The target is the phage major tail protein TP901-1.

Target sequence: MAKFYAQDYKVTVGTAVLSSSIASVTLDITSDEVETTSFGSSYRSRIGGLKDASVSLDFHQDFGAGAVDALLFPLMGTLVDVKIAPTSGTVTATNPEYRFSALVTQYQPFAGAVGDLATLSVTWPVSGEVVRGTAPAA

Starting minibinder: GEIIKIIKQLLQNLKNIDKNMKKFQDEIDEMNRDERRGPPSRRRRRRHKKEKKKNKKLIKILKKLKKKVLKQLKKLLKQ

Structure prediction before any mutation:
Amino acid sequence: MAKFYAQDYKVTVGTAVLSSSIASVTLDITSDEVETTSFGSSYRSRIGGLKDASVSLDFHQDFGAGAVDALLFPLMGTLVDVKIAPTSGTVTATNPEYRFSALVTQYQPFAGAVGDLATLSVTWPVSGEVVRGTAPAA
Amino acid sequence: GEIIKIIKQLLQNLKNIDKNMKKFQDEIDEMNRDERRGPPSRRRRRRHKKEKKKNKKLIKILKKLKKKVLKQLKKLLKQ
């Protein structure tokens, strides 16, 4: 039985690929609004447009230059483009890329216990549509 | 040095928060203006209602974030 582990996901926040710094990612597309739009739309890749989506990310905290803290702290209060794909390979119908803007509403740089591997979790609301792309972005 | 850098970043975060709150409010105001220029179709009216509700929710979240950032800034200024 083949298994697909979440840490194989390609996750891009803004222009930074953070896949190796992410322990888990969840894209939660909630409510009846998603169902109304997704199934009646002429776009296969149109999942959102309902604005009740959120993204949850667990990071391995890293205070190094150009790492998680340095990238996320300046983003508080901003809309950031997020891209999530099952693998880092070419975007295709079997490796689709979910694309959306998220409002960075949470960042807690110090969340771990003393002596544990430092991790942090965020949940950010999605602004606008979640697009499911099956071809590289134009 | 280090405290000054953190204060500068928190001030930038406040600027970003205010900018996005204004963006979301401007979008609400534009939808309201569009509705006054002529009655929207049922579909457009429903879409405007959902978008306004979402933007109001995002503004509320940003107001809470702003309070947290201001609290942190105040704490640093007392050190």
């Amino acid at each position: 039985m083949a298994k697909f582990y979440a840490q194989d996901y390609k996750v891009t926040v803004g222009t930074a690929v953070l896949s190796s710094s992410i322990a888990s990612v969840t894209l939660d597309i909630t409510s009846d609004e998603v169902e109304t739009t997704s199934f009646g739309s002429s776009y296969r890749s149109r999942i959102g447009g309902l604005k009740d989506a959120s993204v949850s990310l667990d990071f391995h905290q890293d205070f190094g230059a150009g790492a998680v803290d340095a990238l996320l702290f300046p983003l508080m209060g901003t809309l950031v483009d997020v891209k999530i794909a099952p693998t880092s390979g070419t975007v295709t119908a079997t490796n689709p890329e979910y694309r959306f803007s998220a409002l960075v509403t949470q960042y807690q740089p110090f969340a771990g216990a003393v002596g544990d591997l430092a991790t942090l979790s965020v949940t950010w609301p999605v602004s606008g549509e979640v697009v499911r792309g099956t071809a590289p972005a134009a | 040095g280090e405290i000054i850098k953190i204060i500068k970043q928190l001030l930038q975060n406040l600027k970003n928060i205010d900018k996005n709150m204004k963006k979301f409010q401007d979008e609400i105001d534009e939808m309201n203006r569009d509705e006054r220029r002529g009655p929207p179709s049922r579909r457009r009216r429903r879409r405007h209602k959902k978008e306004k509700k979402k933007n109001k929710k995002l503004i509320k979240i940003l107001k809470k974030l702003k309070k947290k950032v201001l609290k942190q800034l105040k704490k640093l200024l007392k050190q």

Every structure and binding outcome here is a prediction, with no measured affinity behind it.

## Step 1: F24W

The F24W variant is predicted to bind far more weakly than the starting design, our first template. The binder's Phe24, on helix 1, rests against target Leu79 and Leu103. With tryptophan there, the binder cannot be placed reliably on the target. The leucine pair probably suits a phenyl ring but lacks room for the larger indole. Phe24 stays.

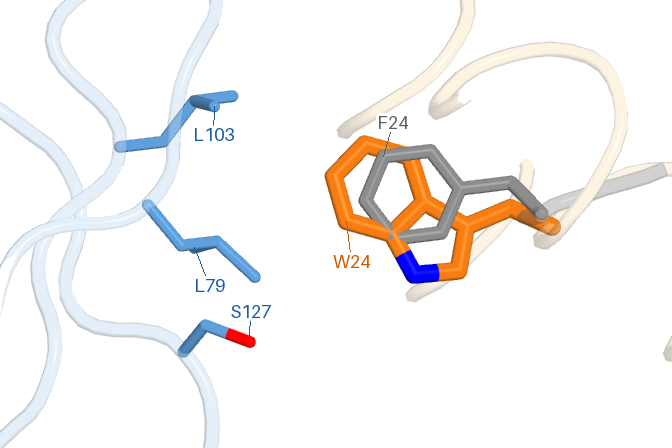
F24W beside target Leu79, Leu103 and Ser127, with the old side chain in gray, the new one in orange and target residues in blue. In every panel, a dashed line is a polar contact in that particular model; only those that persist from model to model count as bonds in the text.

## Step 2: L62W

Introducing L62W sharply lowers predicted binding. In the template, Leu62 on helix 2 meets target Leu103, the same residue that Phe24 reaches from the other helix. The variant yields no trustworthy complex, so there are no new contacts to inspect. A reasonable guess is that tryptophan crowds a snug hydrophobic junction. The change is dropped.

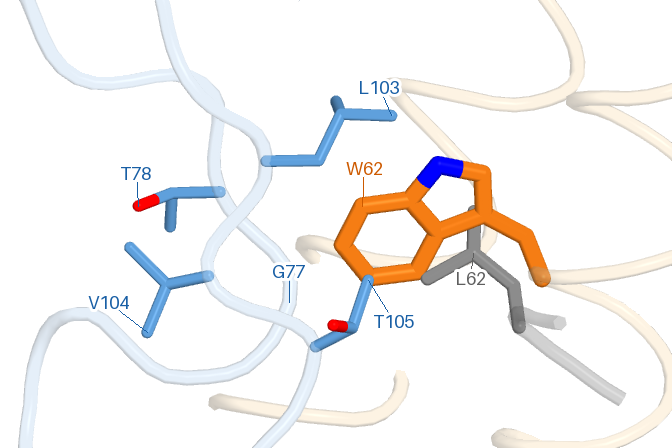
L62W with target Gly77, Thr78, Leu103, Val104 and Thr105.

## Step 3: Q72W

For Q72W, the computed effect on binding is favorable. Gln72, late in helix 2, has no lasting contact with the target, whereas Trp72 lies against target Met76. Methionine's flexible, sulfur-containing side chain is a good partner for an aromatic ring, and here tryptophan seems to fill unused space without displacing an existing contact.

Elsewhere, binder Asn13 gains a hydrogen bond to the backbone of target Phe73, and binder Lys50 picks up target Leu50. This variant becomes the template.

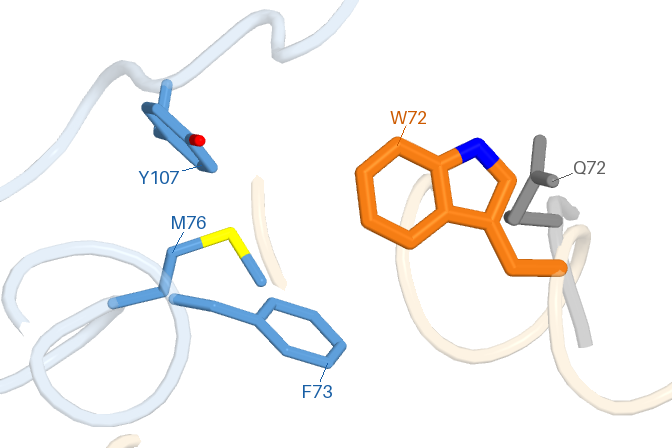
Q72W with target Phe73, Met76 and Tyr107.

## Step 4: I3R

With I3R, predicted affinity is about the same as the template's. Position 3 is near the start of helix 1, and neither isoleucine nor arginine engages the target consistently from there. The new charge apparently has no partner to reach, so the template keeps Ile3.

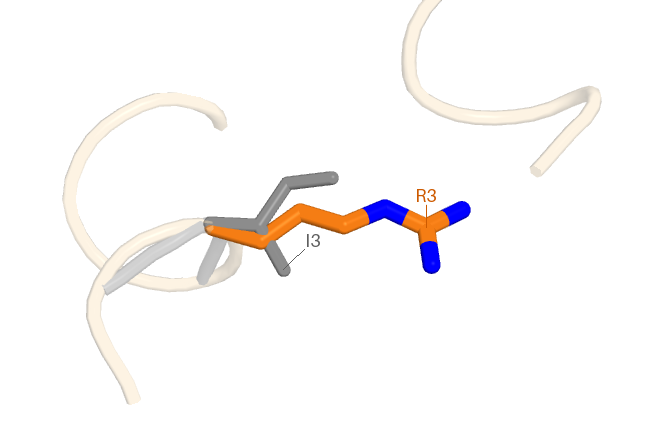
I3R, with the old binder laid onto the new pose and no target residue close enough to draw.

## Step 5: L11K+I61R

Predicted binding improves in the L11K+I61R variant. Position 11 on helix 1 stays off the target as either leucine or lysine. On helix 2, Ile61 touches only target Thr105. Arg61 keeps that contact, extends to target Pro125, and hydrogen bonds to both Thr105 and the backbone of target Thr123. Binder Ile6 also gains target Phe73, while binder Lys23 leaves target Leu79.

Arginine suits this partly polar surface, with a hydrocarbon stem to lay against proline and a tip that donates hydrogen bonds. That makes it the more obvious contributor, but the two changes are not separated here. Both go into the template.

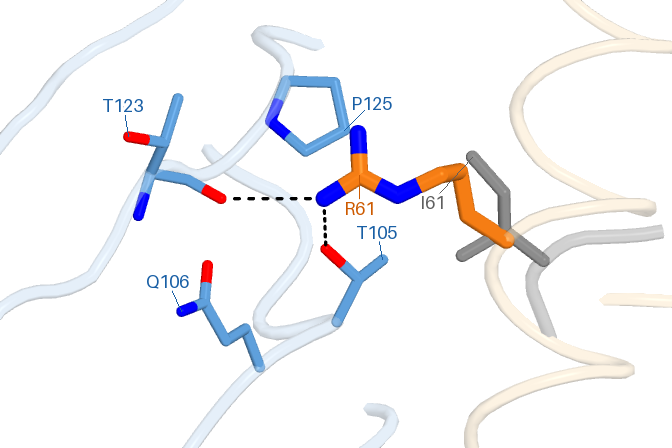
I61R with target Thr105, Gln106, Thr123 and Pro125.

## Step 6: E51M

Introducing E51M leaves modelled binding essentially as it is. Glu51 on helix 2 only grazes target Leu50, and Met51 makes fuller contact with it. Methionine is the better chemical match for leucine, but this contact may be too exposed to add much. The template keeps Glu51.

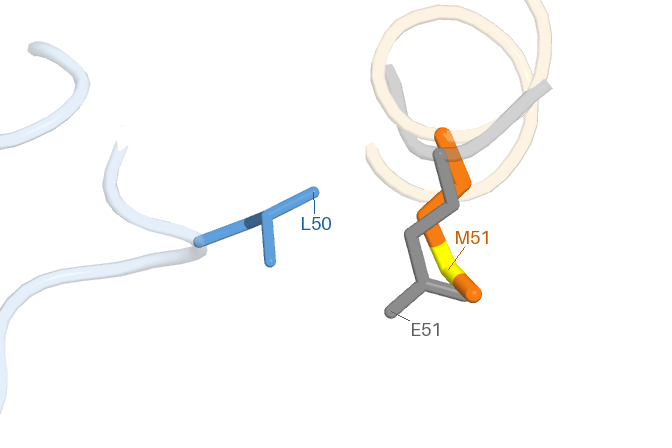
E51M next to target Leu50.

## Step 7: L62V+L65S

The predicted effect of L62V+L65S is strongly unfavorable. These leucines sit about a turn apart on helix 2. In the template, Leu62 covers target Gly77 and Leu103, and Leu65 covers target Met76 and Thr105. The variant has no dependable bound arrangement.

Valine has a shorter reach, and serine is both small and polar, so the pair probably hollows out the hydrophobic center of the interface. We cannot tell how the loss divides between them. Both leucines stay.

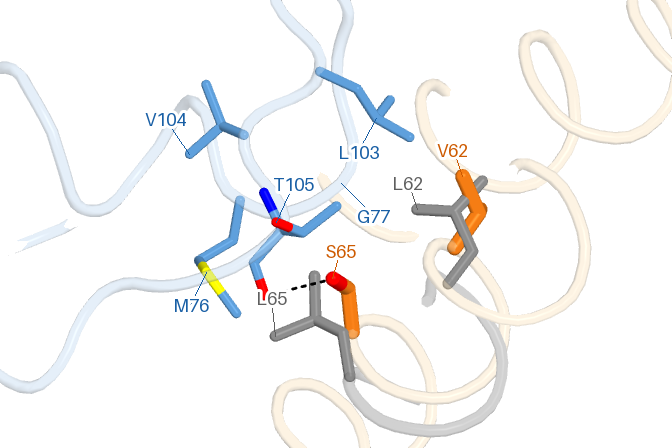
L62V+L65S with target Met76, Gly77, Leu103, Val104 and Thr105.

## Step 8: G38R

Take G38R: relative to the template, computed affinity hardly moves. Gly38 lies in the loop joining the binder's helices and makes no sustained target contact. Arg38 makes none either, despite its length, and is not carried forward.

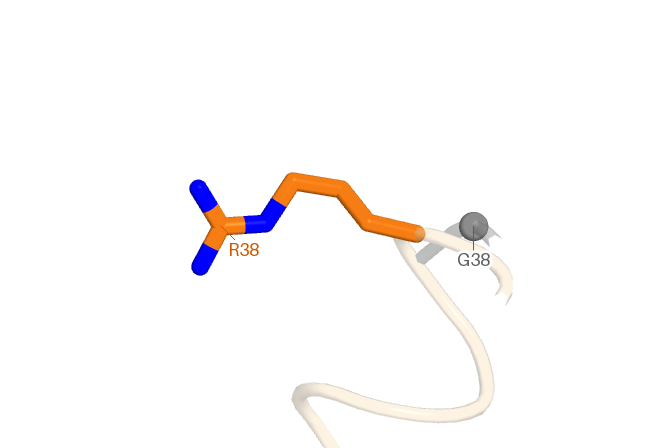
G38R, with no target residue near enough to be shown.

## Step 9: R61T+L62F

In the R61T+L62F variant, predicted binding is badly impaired. Thr61 still touches target Thr105, but loses arginine's contact with target Pro125 and its hydrogen bonds to target Thr105 and Thr123. Phe62 retains the leucine's partners, target Gly77 and Leu103, and adds Thr105. Over on helix 1, Asn16 gains target Gly77 while Phe24 loses target Leu79.

Threonine looks too short to span this surface, and the phenyl ring may nudge the binder out of its fit. Either or both could be responsible, and the added contacts evidently do not compensate. The template stands.

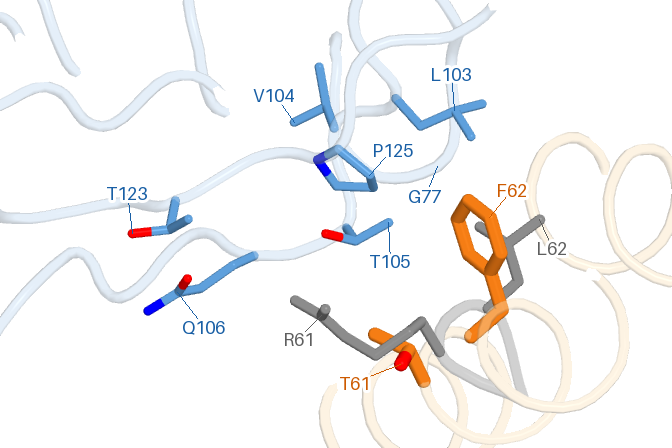
R61T+L62F with target Gly77, Leu103, Val104, Thr105, Gln106, Thr123 and Pro125.

## Step 10: E35D

Introducing E35D is expected to leave binding intact. The change shortens an acidic side chain near the end of helix 1, and neither version has a regular partner on the target. With the charge conserved and the interface not involved, little difference is no surprise. Glu35 stays.

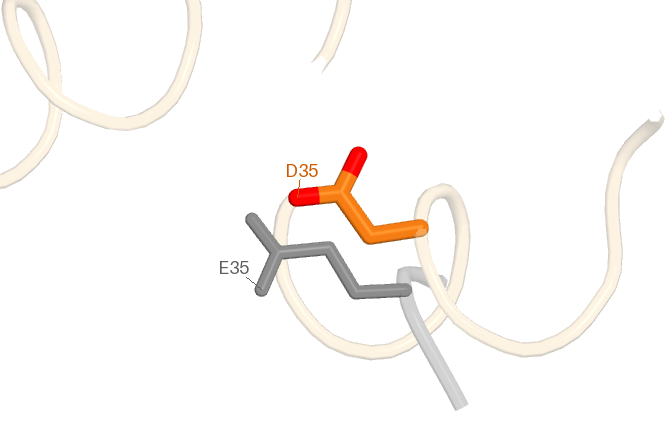
E35D, with no target residue within drawing range.

## Step 11: N13Y+K50F

N13Y+K50F has an unfavorable effect on predicted binding. Tyr13 keeps both of Asn13's interactions, the hydrogen bond to the backbone of target Phe73 and the contact with target Met76. On helix 2, Lys50 touches target Leu50 and forms a salt bridge with target Asp32. Phe50 gives up Asp32 and sits against target Leu50 and Lys51.

Helix 1 changes its grip as well. Ile6 and Leu10 lose target Phe73, and Gln9 loses target Pro74. Further along, Asn16 gains target Gly77 and a hydrogen bond to the Met76 backbone, and Lys23 regains target Leu79. The bulky tyrosine may be lifting the start of the helix away, though this pair cannot establish that. Neither change is kept.

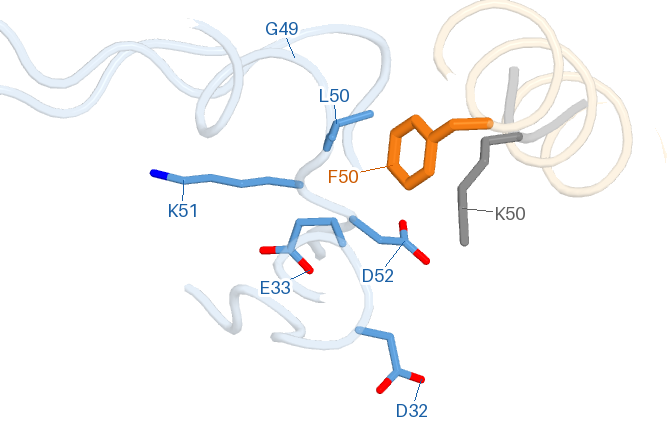
K50F with target Asp32, Glu33, Gly49, Leu50, Lys51 and Asp52.

## Step 12: R46K+L65H

With R46K+L65H, predicted affinity falls far below the template's. Arg46 on helix 2 only brushes target Val34, Thr36 and Leu50, while Leu65 is seated against target Met76 and Thr105. No credible complex emerges for the variant.

Lysine preserves the charge at a marginal contact, whereas histidine puts a rigid, polar ring in place of a hydrophobic side chain. I would suspect L65H, although it is not tested alone. The pair is discarded.

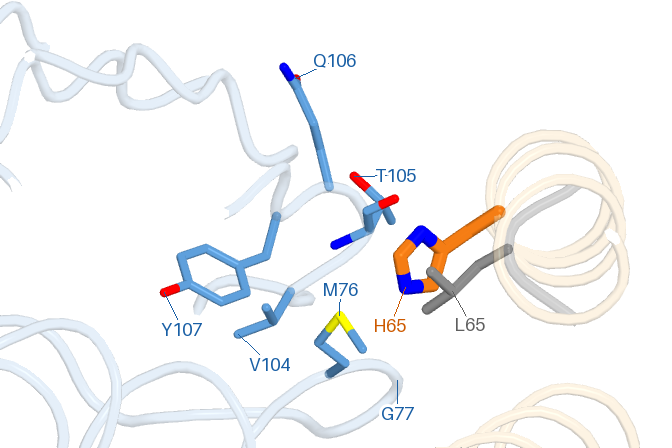
L65H with target Met76, Gly77, Val104, Thr105, Gln106 and Tyr107.

## Step 13: N20S

Binding-wise, the N20S variant is predicted to be much like the template. Asn20 on helix 1 hydrogen bonds to the backbone of target Gly77, and Ser20 does the same. Binder Lys23 regains target Leu79, while binder Lys50 loses its packing against target Asp32. Either small polar side chain seems able to serve this backbone site. The template retains Asn20.

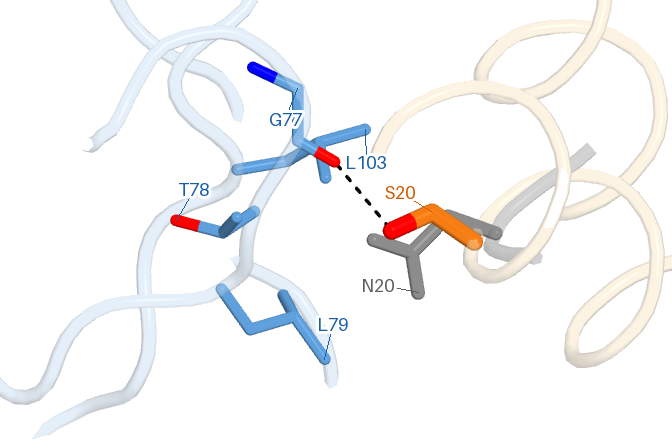
N20S with target Gly77, Thr78, Leu79 and Leu103.

## Step 14: R61M

Introducing R61M makes little difference to computed binding. Met61 still lies across target Thr105 and Pro125, but has neither of arginine's hydrogen bonds, to Thr105 or to the backbone of target Thr123. Binder Lys50 again loses its packing against target Asp32.

This suggests that the hydrogen bonds are dispensable and that reach matters more. Arginine and methionine both get to Pro125, which the shorter isoleucine and threonine do not, although those two appear only in comparisons involving a second change. Arg61 stays.

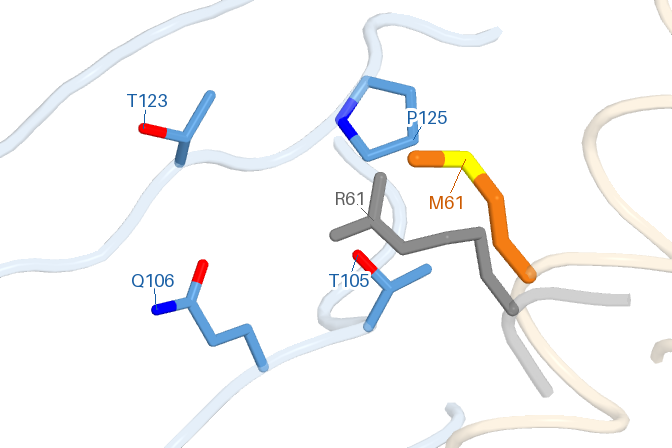
R61M with target Thr105, Gln106, Thr123 and Pro125.

## Step 15: K50S

For K50S, the predicted effect is neutral. Ser50 gives up the lysine's salt bridge and packing with target Asp32, and only skims target Leu50. Exposed ion pairs often contribute little, because water serves both partners well. The result also makes the lost salt bridge an unlikely sole cause of the decline in step 11. The template keeps Lys50.

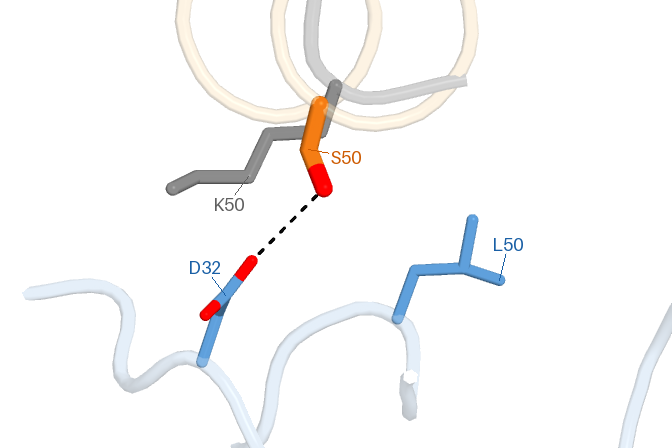
K50S with target Asp32 and Leu50.

## Step 16: R43T+L65K

Consider R43T+L65K: against the template, modelled affinity is greatly lowered. Arg43, early in helix 2, has no persistent target contact, while Leu65 sits against target Met76 and Thr105. The variant cannot be positioned on the target with any certainty.

Lysine at 65 would bring a charge into a largely nonpolar contact. All three variants with a polar residue there lose a reliable pose, each with a different companion change, which points to Leu65 without isolating it. The template is unchanged.

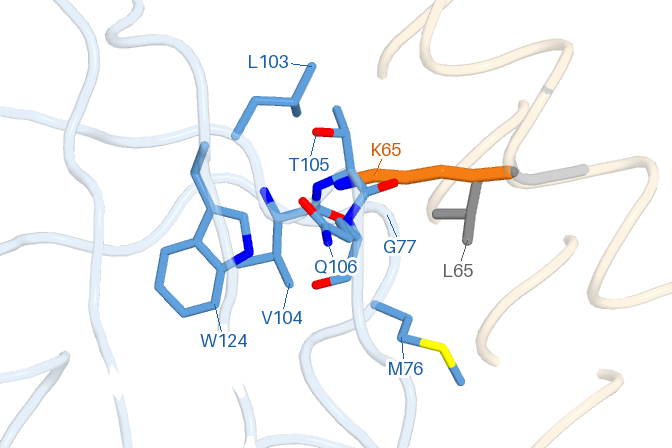
L65K, with the variant laid onto the earlier design's pose, beside target Met76, Gly77, Leu103, Val104, Thr105, Gln106 and Trp124.

## Step 17: N13E+R43I

The N13E+R43I variant is predicted to bind less well. Position 43 remains off the target with either side chain. Glu13 keeps the contact with target Met76 but loses the hydrogen bond to the backbone of target Phe73, and binder Ile6 loses Phe73 too.

A charged carboxylate cannot donate a hydrogen bond as asparagine's amide can. That is probably only part of the story, since Tyr13 keeps the bond in a variant that also declines. Both variants loosen helix 1's hold on Phe73, and both carry a second change. This pair is dropped.

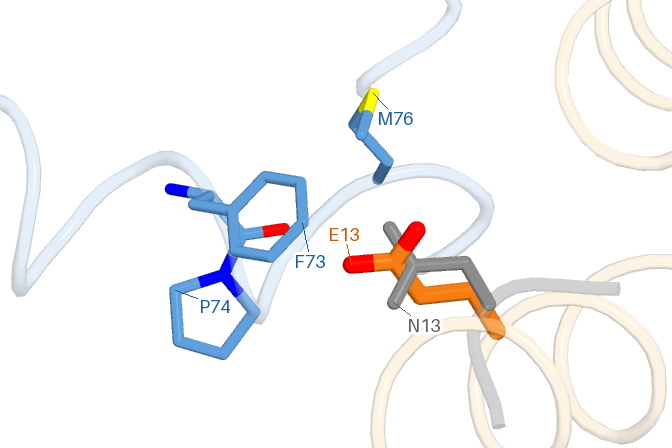
N13E with target Phe73, Pro74 and Met76.

## What the predictions favor

The best design carries L11K+I61R+Q72W. It is predicted to bind far better than the starting design, and its interface is modelled with confidence.

Final sequence: GEIIKIIKQLKQNLKNIDKNMKKFQDEIDEMNRDERRGPPSRRRRRRHKKEKKKNKKLIKRLKKLKKKVLKWLKKLLKQ

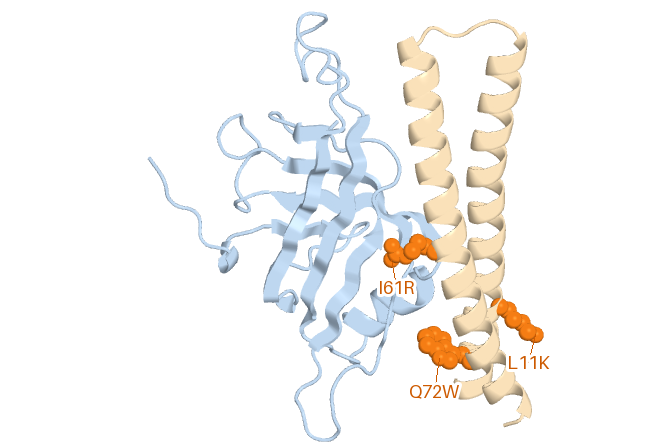
The final complex, with the target in pale blue, the binder in pale orange and the side chains that differ from the start as orange spheres.

The predictions favor a closely fitted hydrophobic center: binder Phe24 against target Leu79 and Leu103, Leu62 against Gly77 and Leu103, and Leu65 against Met76 and Thr105. Binder Leu58 adjoins this center at target Leu103 and Pro125, but is never varied. Extra bulk is rewarded at binder position 72, where tryptophan reaches target Met76. Position 61 appears to want a long side chain spanning target Thr105 and Pro125, and arginine and methionine serve about equally.

Along helix 1, the favored designs keep Ile6, Gln9 and Leu10 against target Phe73, with Asn13 bonding to its backbone. Position 20 takes a small polar residue, asparagine or serine, for the backbone of target Gly77. Changes at binder positions 3, 35, 38 and 51 make little predicted difference, and neither does removing the salt bridge from binder Lys50.

Avoid tryptophan at binder positions 24 and 62. On the less direct evidence of paired changes, also avoid polar or charged residues at 65, a short side chain at 61, valine or phenylalanine at 62, and bulky or acidic replacements for Asn13.